A minibinder against an HTH hxlR-type domain-containing protein

Let us begin on the surface that the binder covered. Our target was an HTH hxlR-type domain-containing protein, and the site was a largely nonpolar patch on its helices, bordered by a loop and strands and rimmed with lysines and glutamates. Every structure and binding effect I describe, however believable, was computed rather than measured.

The target sequence: MKAARDWNCEDPQQRMVWAKITSEALKVIEGKWKIIIICQLFAAKHPLRFSALEKLIEGVNQKMLIQQLKQLEQDGIIKRTVYPQVPPKVEYELSEIGLALGPSMEALIEWAEFKNQKNKA

The starting minibinder, 86 residues long: MSAEELEERRERLRRALYRLAIDGFYAAKKGDAEEFLKILRAARRLGRANEDDPWGRDAYRRYLMVLFFTAFAAGLDDVVEEFERE

Computed backbone of the complex, before any changes:
């Protein structure tokens, strides 16, 4: 079992390391479209074609979706699979790293909902 | 086994493991350790059924790591202990 991090540790360099890796991780999923793409792949529970993602994501245009998918693939969050046929079938799915992101996204959603409830009060 | 038959077997395995990893995420989200353990047992059955294929063994190992991390991150301590016993 992995021990919980001691945020009160006496080594300030350790907190700097945690902050740096977290900041870099957030850049990987930053922006309007990357999180919704990841959420749609979790919701579908199977790989999706480009056209399915385009339909599921209101307001995204084809050029933007292509760019976002390419960036997610380059960062190792999703995998693109090309099946050799005519015309080629192309599907997108979460990579192992992308699948491991699920619990972190859930925690962030819970925090955001908590924050929004406090703003209403 | 023909190349086409092997490709179909590997695709079935990949899709099944992918689905189980997502199901594991949803079980962990609910804190449902019993459902998670059923998912883990299903993944292990797929691993055993495909252990004769090096690609299948690698796919199984990679998705097992995802399931382990999912249980660990969600704090399902009983599930994490079950991983360590096997």
């Amino acid at each position: 079992m992995k021990a919980a991090r001691d945020w009160n540790c006496e080594d300030p360099q350790q907190r700097m390391v945690w902050a740096k890796i977290t900041s870099e991780a957030l850049k990987v999923i930053e922006g309007k479209w990357k999180i919704i793409i990841i959420c749609q792949l979790f919701a579908a529970k199977h790989p999706l074609r480009f056209s399915a993602l385009e339909k599921l994501i209101e307001g995204v245009n084809q050029k933007m979706l292509i760019q976002q998918l390419k960036q997610l693939e380059q960062d190792g969050i999703i995998k693109r699979t090309v099946y050799p046929q005519v015309p080629p079938k192309v599907e997108y799915e979460l990579s192992e790293i992308g699948l491991a992101l699920g619990p972190s996204m859930e925690a962030l959603i819970e925090w955001a909902e908590f924050k929004n409830q406090k703003n209403k009060a | 086994m023909s190349a086409e038959e092997l490709e179909e077997r590997r695709e079935r395995l990949r899709r099944a493991l992918y689905r189980l990893a997502i199901d594991g995420f949803y079980a962990a989200k609910k804190g449902d350790a019993e459902e998670f353990l059923k998912i883990l047992r299903a993944a292990r059955r797929l691993g055993r059924a495909n252990e004769d294929d090096p690609w299948g063994r690698d796919a199984y190992r990679r998705y097992l790591m995802v399931l382990f991390f999912t249980a660990f991150a969600a704090g399902l301590d009983d599930v994490v202990e079950e991983f360590e016993r096997e």

The binder met this surface mainly with helices 1 and 3. From helix 1, its Tyr18, Ala21 and Ile22 gathered around target Leu99, while its Phe25 and Tyr26 reached target Phe42. Helix 3 ran along target Glu96, Leu99, Ala100 and Pro103. Each mutant was made from, and compared with, the best design up to that point, which I will call the parent sequence. All mutations were in the binder.

1. Y63F+F72R was predicted to bind far more tightly and became the parent sequence. Both positions lay in helix 3. Binder Tyr63 had rested against target Leu99; phenylalanine, the same ring without the hydroxyl, kept that contact and also met target Glu96. Binder Phe72 had touched target Met1, whereas arginine found no lasting partner. Shedding a hydroxyl beside a leucine may have helped, but the mutations came together, so I cannot credit either alone.

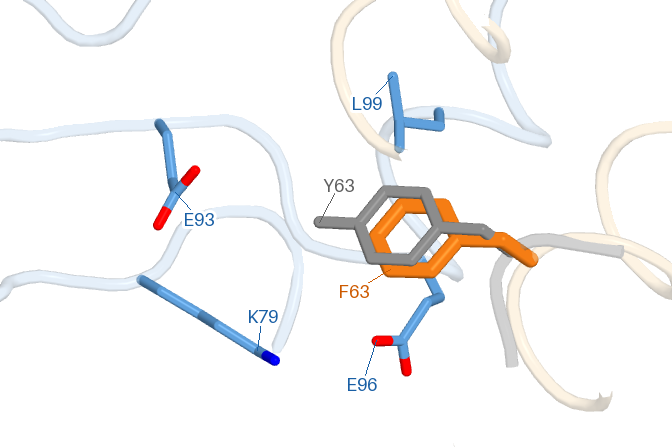
Y63F beside target Glu96 and Leu99, with the old side chain in gray, the new one in orange and target residues in blue. Throughout, dashed lines are the polar contacts of just the one model drawn; the description keeps to bonds found in a majority of the models.

2. Y18Q, in helix 1, was a poorer predicted binder and was set aside. The tyrosine had lain against target His46, Glu93, Leu94 and Leu99 and hydrogen-bonded to the Leu94 backbone. Glutamine kept that bond and added one to target Glu93, but lost the packing against His46 and Leu94. Hydrogen bonds from binder Glu11 and Arg14 to target Tyr83 also disappeared. I infer that polar contacts could not replace the broad face of the ring.

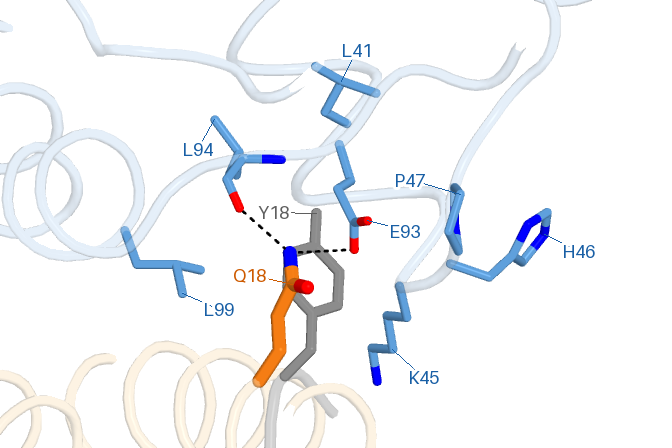
Y18Q among target His46, Glu93, Leu94 and Leu99.

3. With F69Y, the design was expected to be a stronger binder, and this became the parent sequence. Both rings sat against target Ala100 from helix 3. Here the gain belonged to a single added hydroxyl, yet no new hydrogen bond to the target appeared, so the contacts did not explain it.

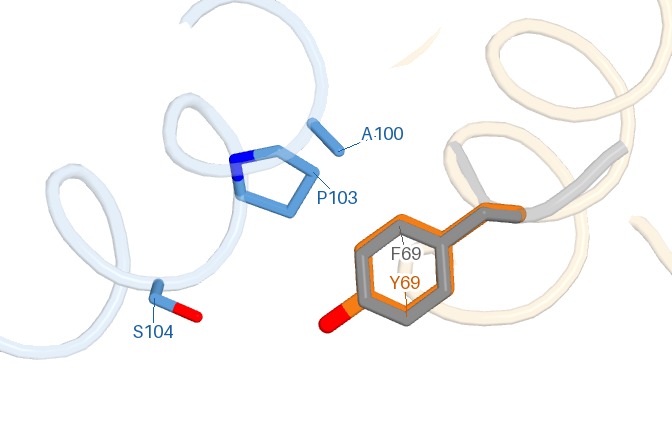
F69Y near target Ala100, Pro103 and Ser104.

4. V66I+Y69L+R72K was predicted to bind far worse, and the parent sequence stayed. Binder Ile66 kept valine's contacts with target Glu96 and Leu99 and added Ala100. Binder Leu69 still met that alanine, and Lys72 only grazed target Lys2. Over in helix 1, the hydrogen bonds from Glu11 and Arg14 to target Tyr83 were lost, as was the contact of Tyr18 with target His46. Reshaping helix 3 may have shifted how the whole binder sat.

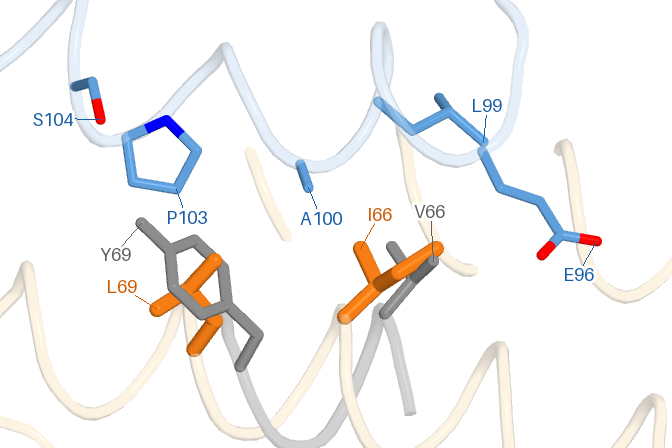
V66I+Y69L facing target Glu96, Leu99, Ala100 and Pro103.

5. Y18L+D77E gave a much poorer predicted binder and was dropped. Leucine at binder position 18 still reached target His46, Glu93 and Leu99 and picked up Pro47, but it lost Lys45 and Leu94, including the backbone hydrogen bond, which a hydrocarbon side chain cannot make. Position 77, in helix 4, only brushed target Met1 before and after. That made the missing tyrosine the likelier cause.

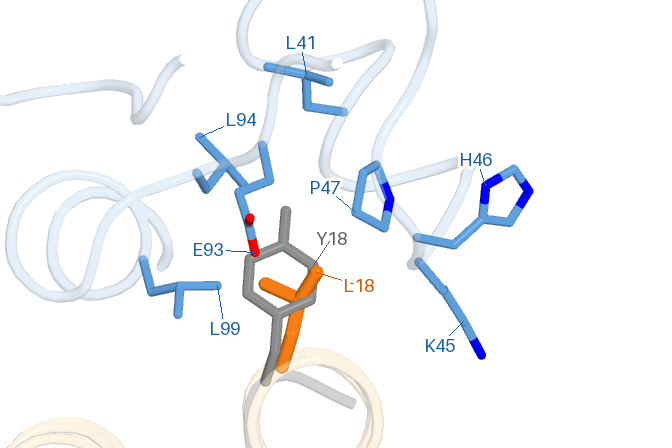
Y18L with target Lys45, His46, Pro47, Glu93, Leu94 and Leu99.

6. V66K was expected to be a far weaker binder and was not kept. The valine had nestled against target Glu96 and Leu99; with lysine, the binder could not be placed reliably on the target. You might have hoped for a salt bridge to the glutamate, but a long, charged side chain probably fitted badly so close to the leucine.

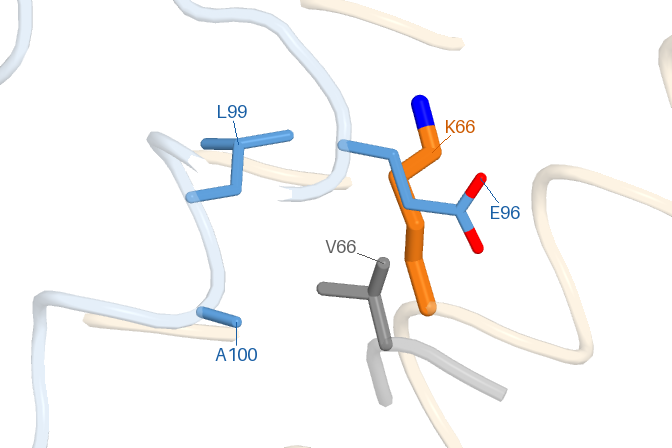
V66K opposite target Glu96, Leu99 and Ala100.

7. R19K+A21M, both in helix 1, was predicted to bind much more weakly, leaving the parent sequence in place. Binder Arg19 had lain against target Lys45 despite their like charges, and lysine gave up that contact. Methionine at position 21 touched target Leu99 as alanine had, but binder Phe63 lost its hold on that leucine. The larger side chain may have crowded the space, although this pair did not isolate it.

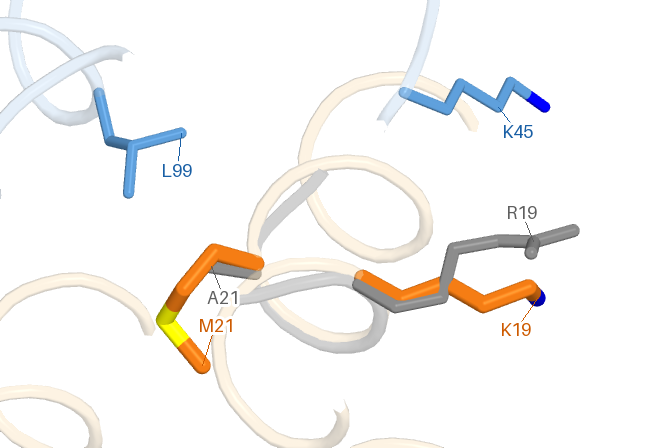
R19K+A21M alongside target Lys45 and Leu99.

8. A21E+F25Y made a far poorer predicted binder and was discarded. In the parent sequence, Ala21 touched target Leu99, and Phe25 covered target Phe42, Gly102 and Pro103. The mutant had no dependable bound arrangement to inspect. Both mutations brought polar groups to nonpolar contacts, where the cost of stripping away their water may have gone unpaid.

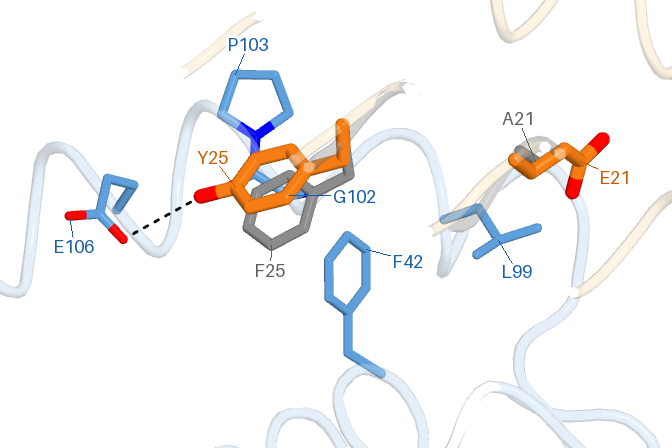
A21E+F25Y with target Phe42, Leu99, Gly102 and Pro103.

9. T70N was predicted to bind about as well as the parent sequence, which was retained. Threonine and asparagine each leaned on target Pro103 from helix 3, so this spot seemed to accept either modest polar side chain.

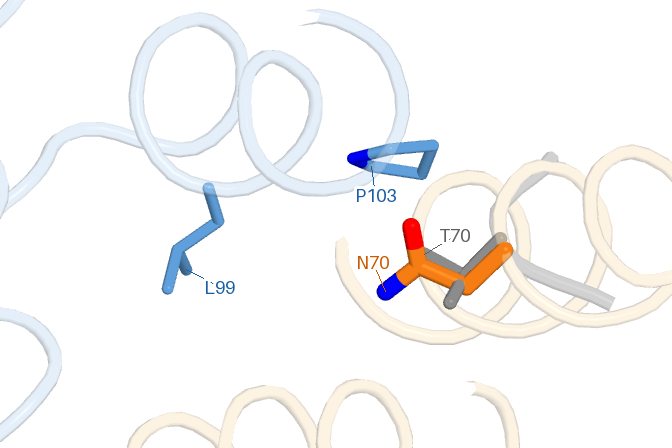
T70N near target Leu99 and Pro103.

10. With Y18N+Y26T, we had a design expected to be a much weaker binder, and it went no further. Binder Tyr18 and Tyr26 had hydrogen-bonded to the target backbone at Leu94 and Phe42, respectively, and both had contacted target Lys45. No trustworthy complex emerged for the mutant. Asparagine and threonine can form hydrogen bonds, but presumably lacked the reach and surface of the rings.

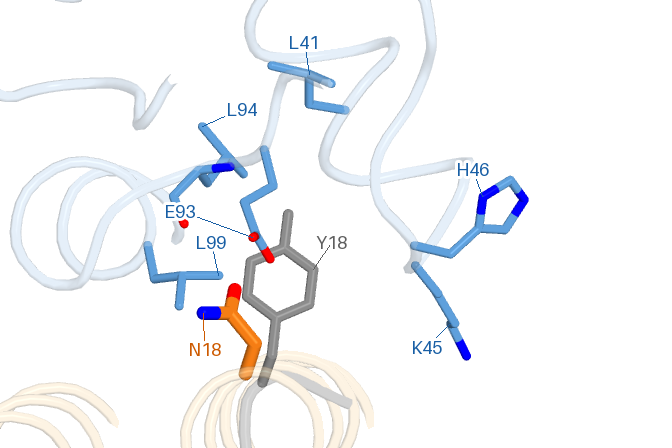
Y18N among target Lys45, His46, Glu93, Leu94 and Leu99.

11. Y26V+D77I was predicted to bind far more weakly and was left behind. Valine at binder position 26 lost both the hydrogen bond to the target Phe42 backbone and the contact with target Lys45. Binder Tyr18 also slipped away from target His46. Position 77 gave up only a glancing touch on target Met1, so I suspect that losing Tyr26 mattered more.

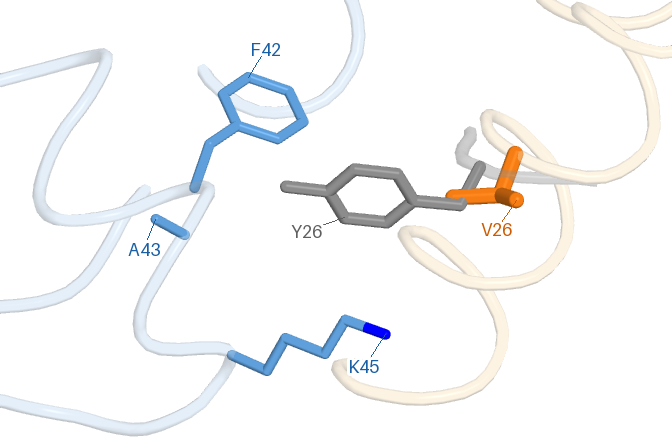
Y26V beside target Phe42, Ala43 and Lys45.

12. R14Y+E51R+F63L was a better predicted binder and became the parent sequence. In helix 1, Arg14 had hydrogen-bonded to target Tyr83 and formed a salt bridge with target Glu93; tyrosine instead hydrogen-bonded to target Lys79 and Glu96. Binder Arg15 moved its salt bridge from target Glu91 to Glu93, and both it and binder Glu11 lost their bonds to target Tyr83. Position 63 traded target Leu99 for Glu96, binder Phe25 gained target Glu106, and position 51, in a loop, had no regular partner either way. The rearranged polar contacts may have suited the charged rim better, but the gain belonged to the whole set.

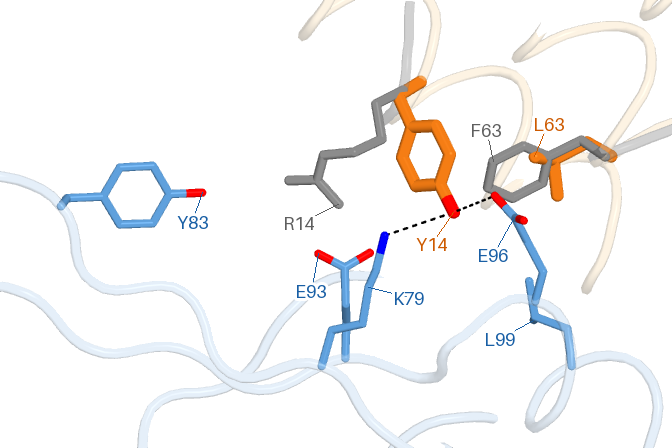
R14Y+F63L with target Lys79, Tyr83, Glu93, Glu96 and Leu99.

13. Y14D was predicted to bind worse, so the tyrosine stayed. Aspartate lost the hydrogen bonds to target Lys79 and Glu96 and put a negative charge near target Glu93. Binder Leu63 also parted from target Glu96, although binder Tyr18 regained target His46. Short reach and charge repulsion were both plausible reasons.

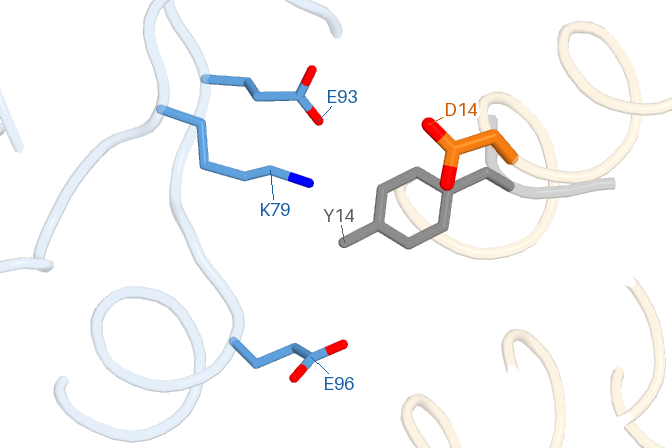
Y14D facing target Lys79, Glu93 and Glu96.

14. Y18I+R19D yielded a far poorer predicted binder and was not carried forward. Its position on the target was too uncertain to read contacts from. In the parent sequence, Arg19 had only skimmed target Lys45, while Tyr18 supplied broad packing and the bond to the target Leu94 backbone. Removing the tyrosine again seemed the likelier problem.

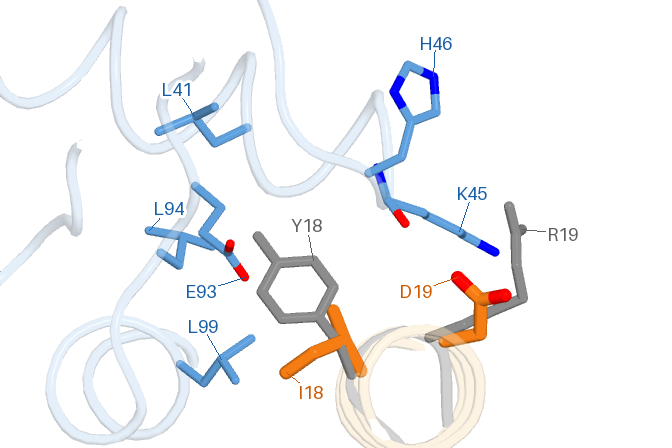
Y18I+R19D, overlaid on the earlier design's pose, near target Lys45, Glu93, Leu94 and Leu99.

15. R19K+A21G+L63M was expected to be a weaker binder, and the parent sequence held. Binder position 19 lost its faint contact with target Lys45, and Gly21 scarcely reached target Leu99. Binder Met63 met target Leu99 in place of Glu96, while binder Phe25 lost target Glu106. Glycine removes a methyl group and tends to loosen a helix, either of which could have contributed.

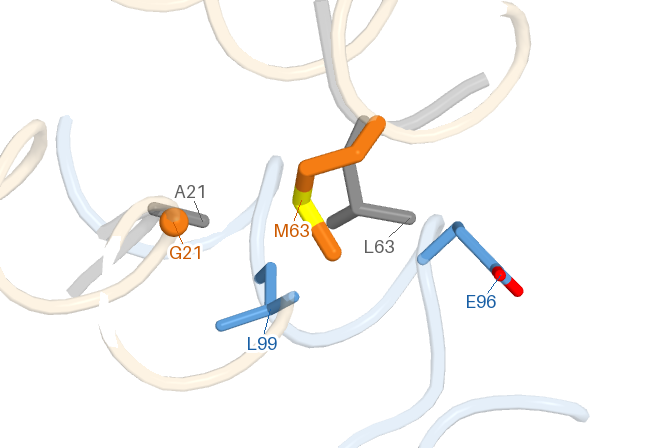
A21G+L63M beside target Glu96 and Leu99.

16. R15K+Y18W+Y26Q was predicted to bind much worse and was set aside. Binder Arg15 had rested on target Pro47 and paired with target Glu93, and both tyrosines had bonded to the target backbone. The mutant settled into no convincing binding mode. Tryptophan is aromatic, but it is bulkier and lacks the hydroxyl; with three mutations at once, its share of the loss remained unknown.

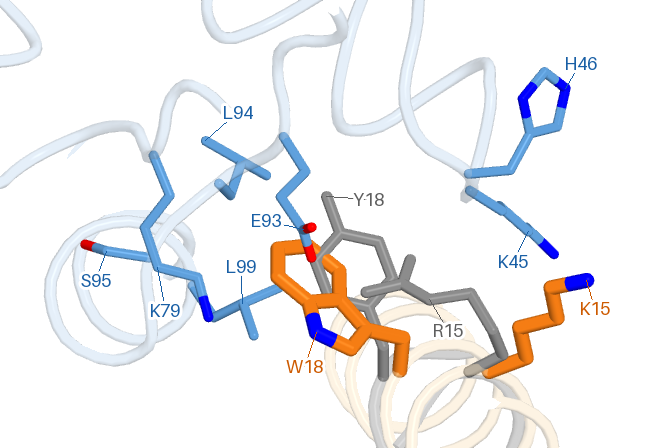
R15K+Y18W, overlaid on the earlier design's pose, near target Lys45, His46, Glu93, Leu94 and Leu99.

17. R15M+A21Y+V66A was expected to be a far weaker binder and was not adopted. With no reliable placement for it, we could reason only from the parent sequence. Methionine could not keep the salt bridge from binder Arg15 to target Glu93. Around target Leu99, tyrosine may have overfilled binder position 21, while alanine may have left a gap at position 66.

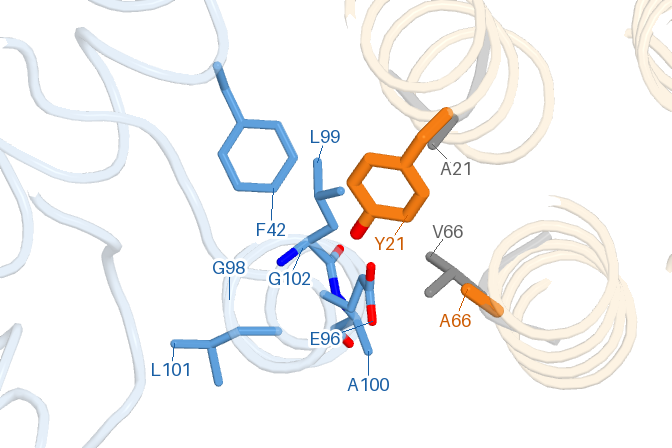
A21Y+V66A, overlaid on the earlier design's pose, near target Phe42, Glu96, Leu99 and Ala100.

The best design overall was therefore mutant 12, which differed from the start by R14Y+E51R+Y63L+F69Y+F72R. It was predicted to bind far more tightly than the starting design, and its interface was modelled with confidence.

Its sequence: MSAEELEERRERLYRALYRLAIDGFYAAKKGDAEEFLKILRAARRLGRANRDDPWGRDAYRRLLMVLFYTARAAGLDDVVEEFERE

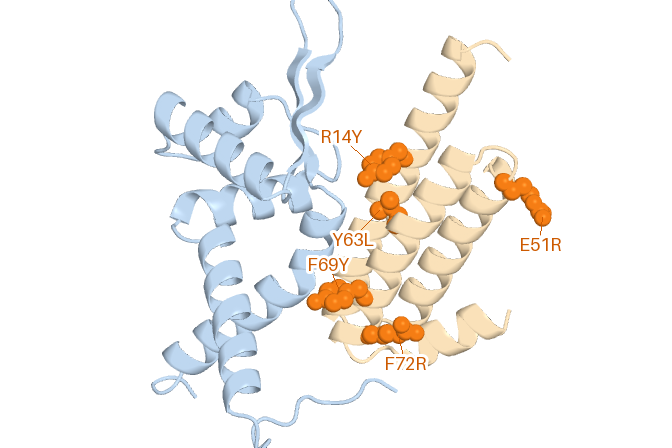
The whole final complex, with the target in pale blue, the binder in pale orange and side chains that differ from the start as orange spheres.

So what did this target want? The predictions favored a close nonpolar fit around target Leu99, flanked by tyrosines that reached the target backbone. Binder Tyr18 bonded to target Leu94 and binder Tyr26 to target Phe42, and every mutant lacking either was a poorer predicted binder, though only Tyr18 was ever replaced alone. Beside the leucine, the favored binder residues were small and nonpolar: alanine at 21 and valine at 66. Binder Ile22 and Phe25 extended that cover to target Phe42, but neither was tested separately.

Toward the rim, the predictions favored tyrosine over phenylalanine at binder position 69, and tyrosine over aspartate at 14, where it reached target Lys79 and Glu96. The best design also paired binder Arg15, Asp23, Lys29 and Arg62 with target Glu93, Lys45, Glu106 and Glu96, respectively, although no mutant isolated those salt bridges. There seemed to be more freedom at binder position 63, where phenylalanine and leucine each appeared in an improved design, and at 70, which took threonine or asparagine. The things to avoid, as far as these predictions went, were losing either backbone-binding tyrosine, putting charge or extra bulk at binder positions 21 and 66, and placing a short acidic side chain beside target Glu93.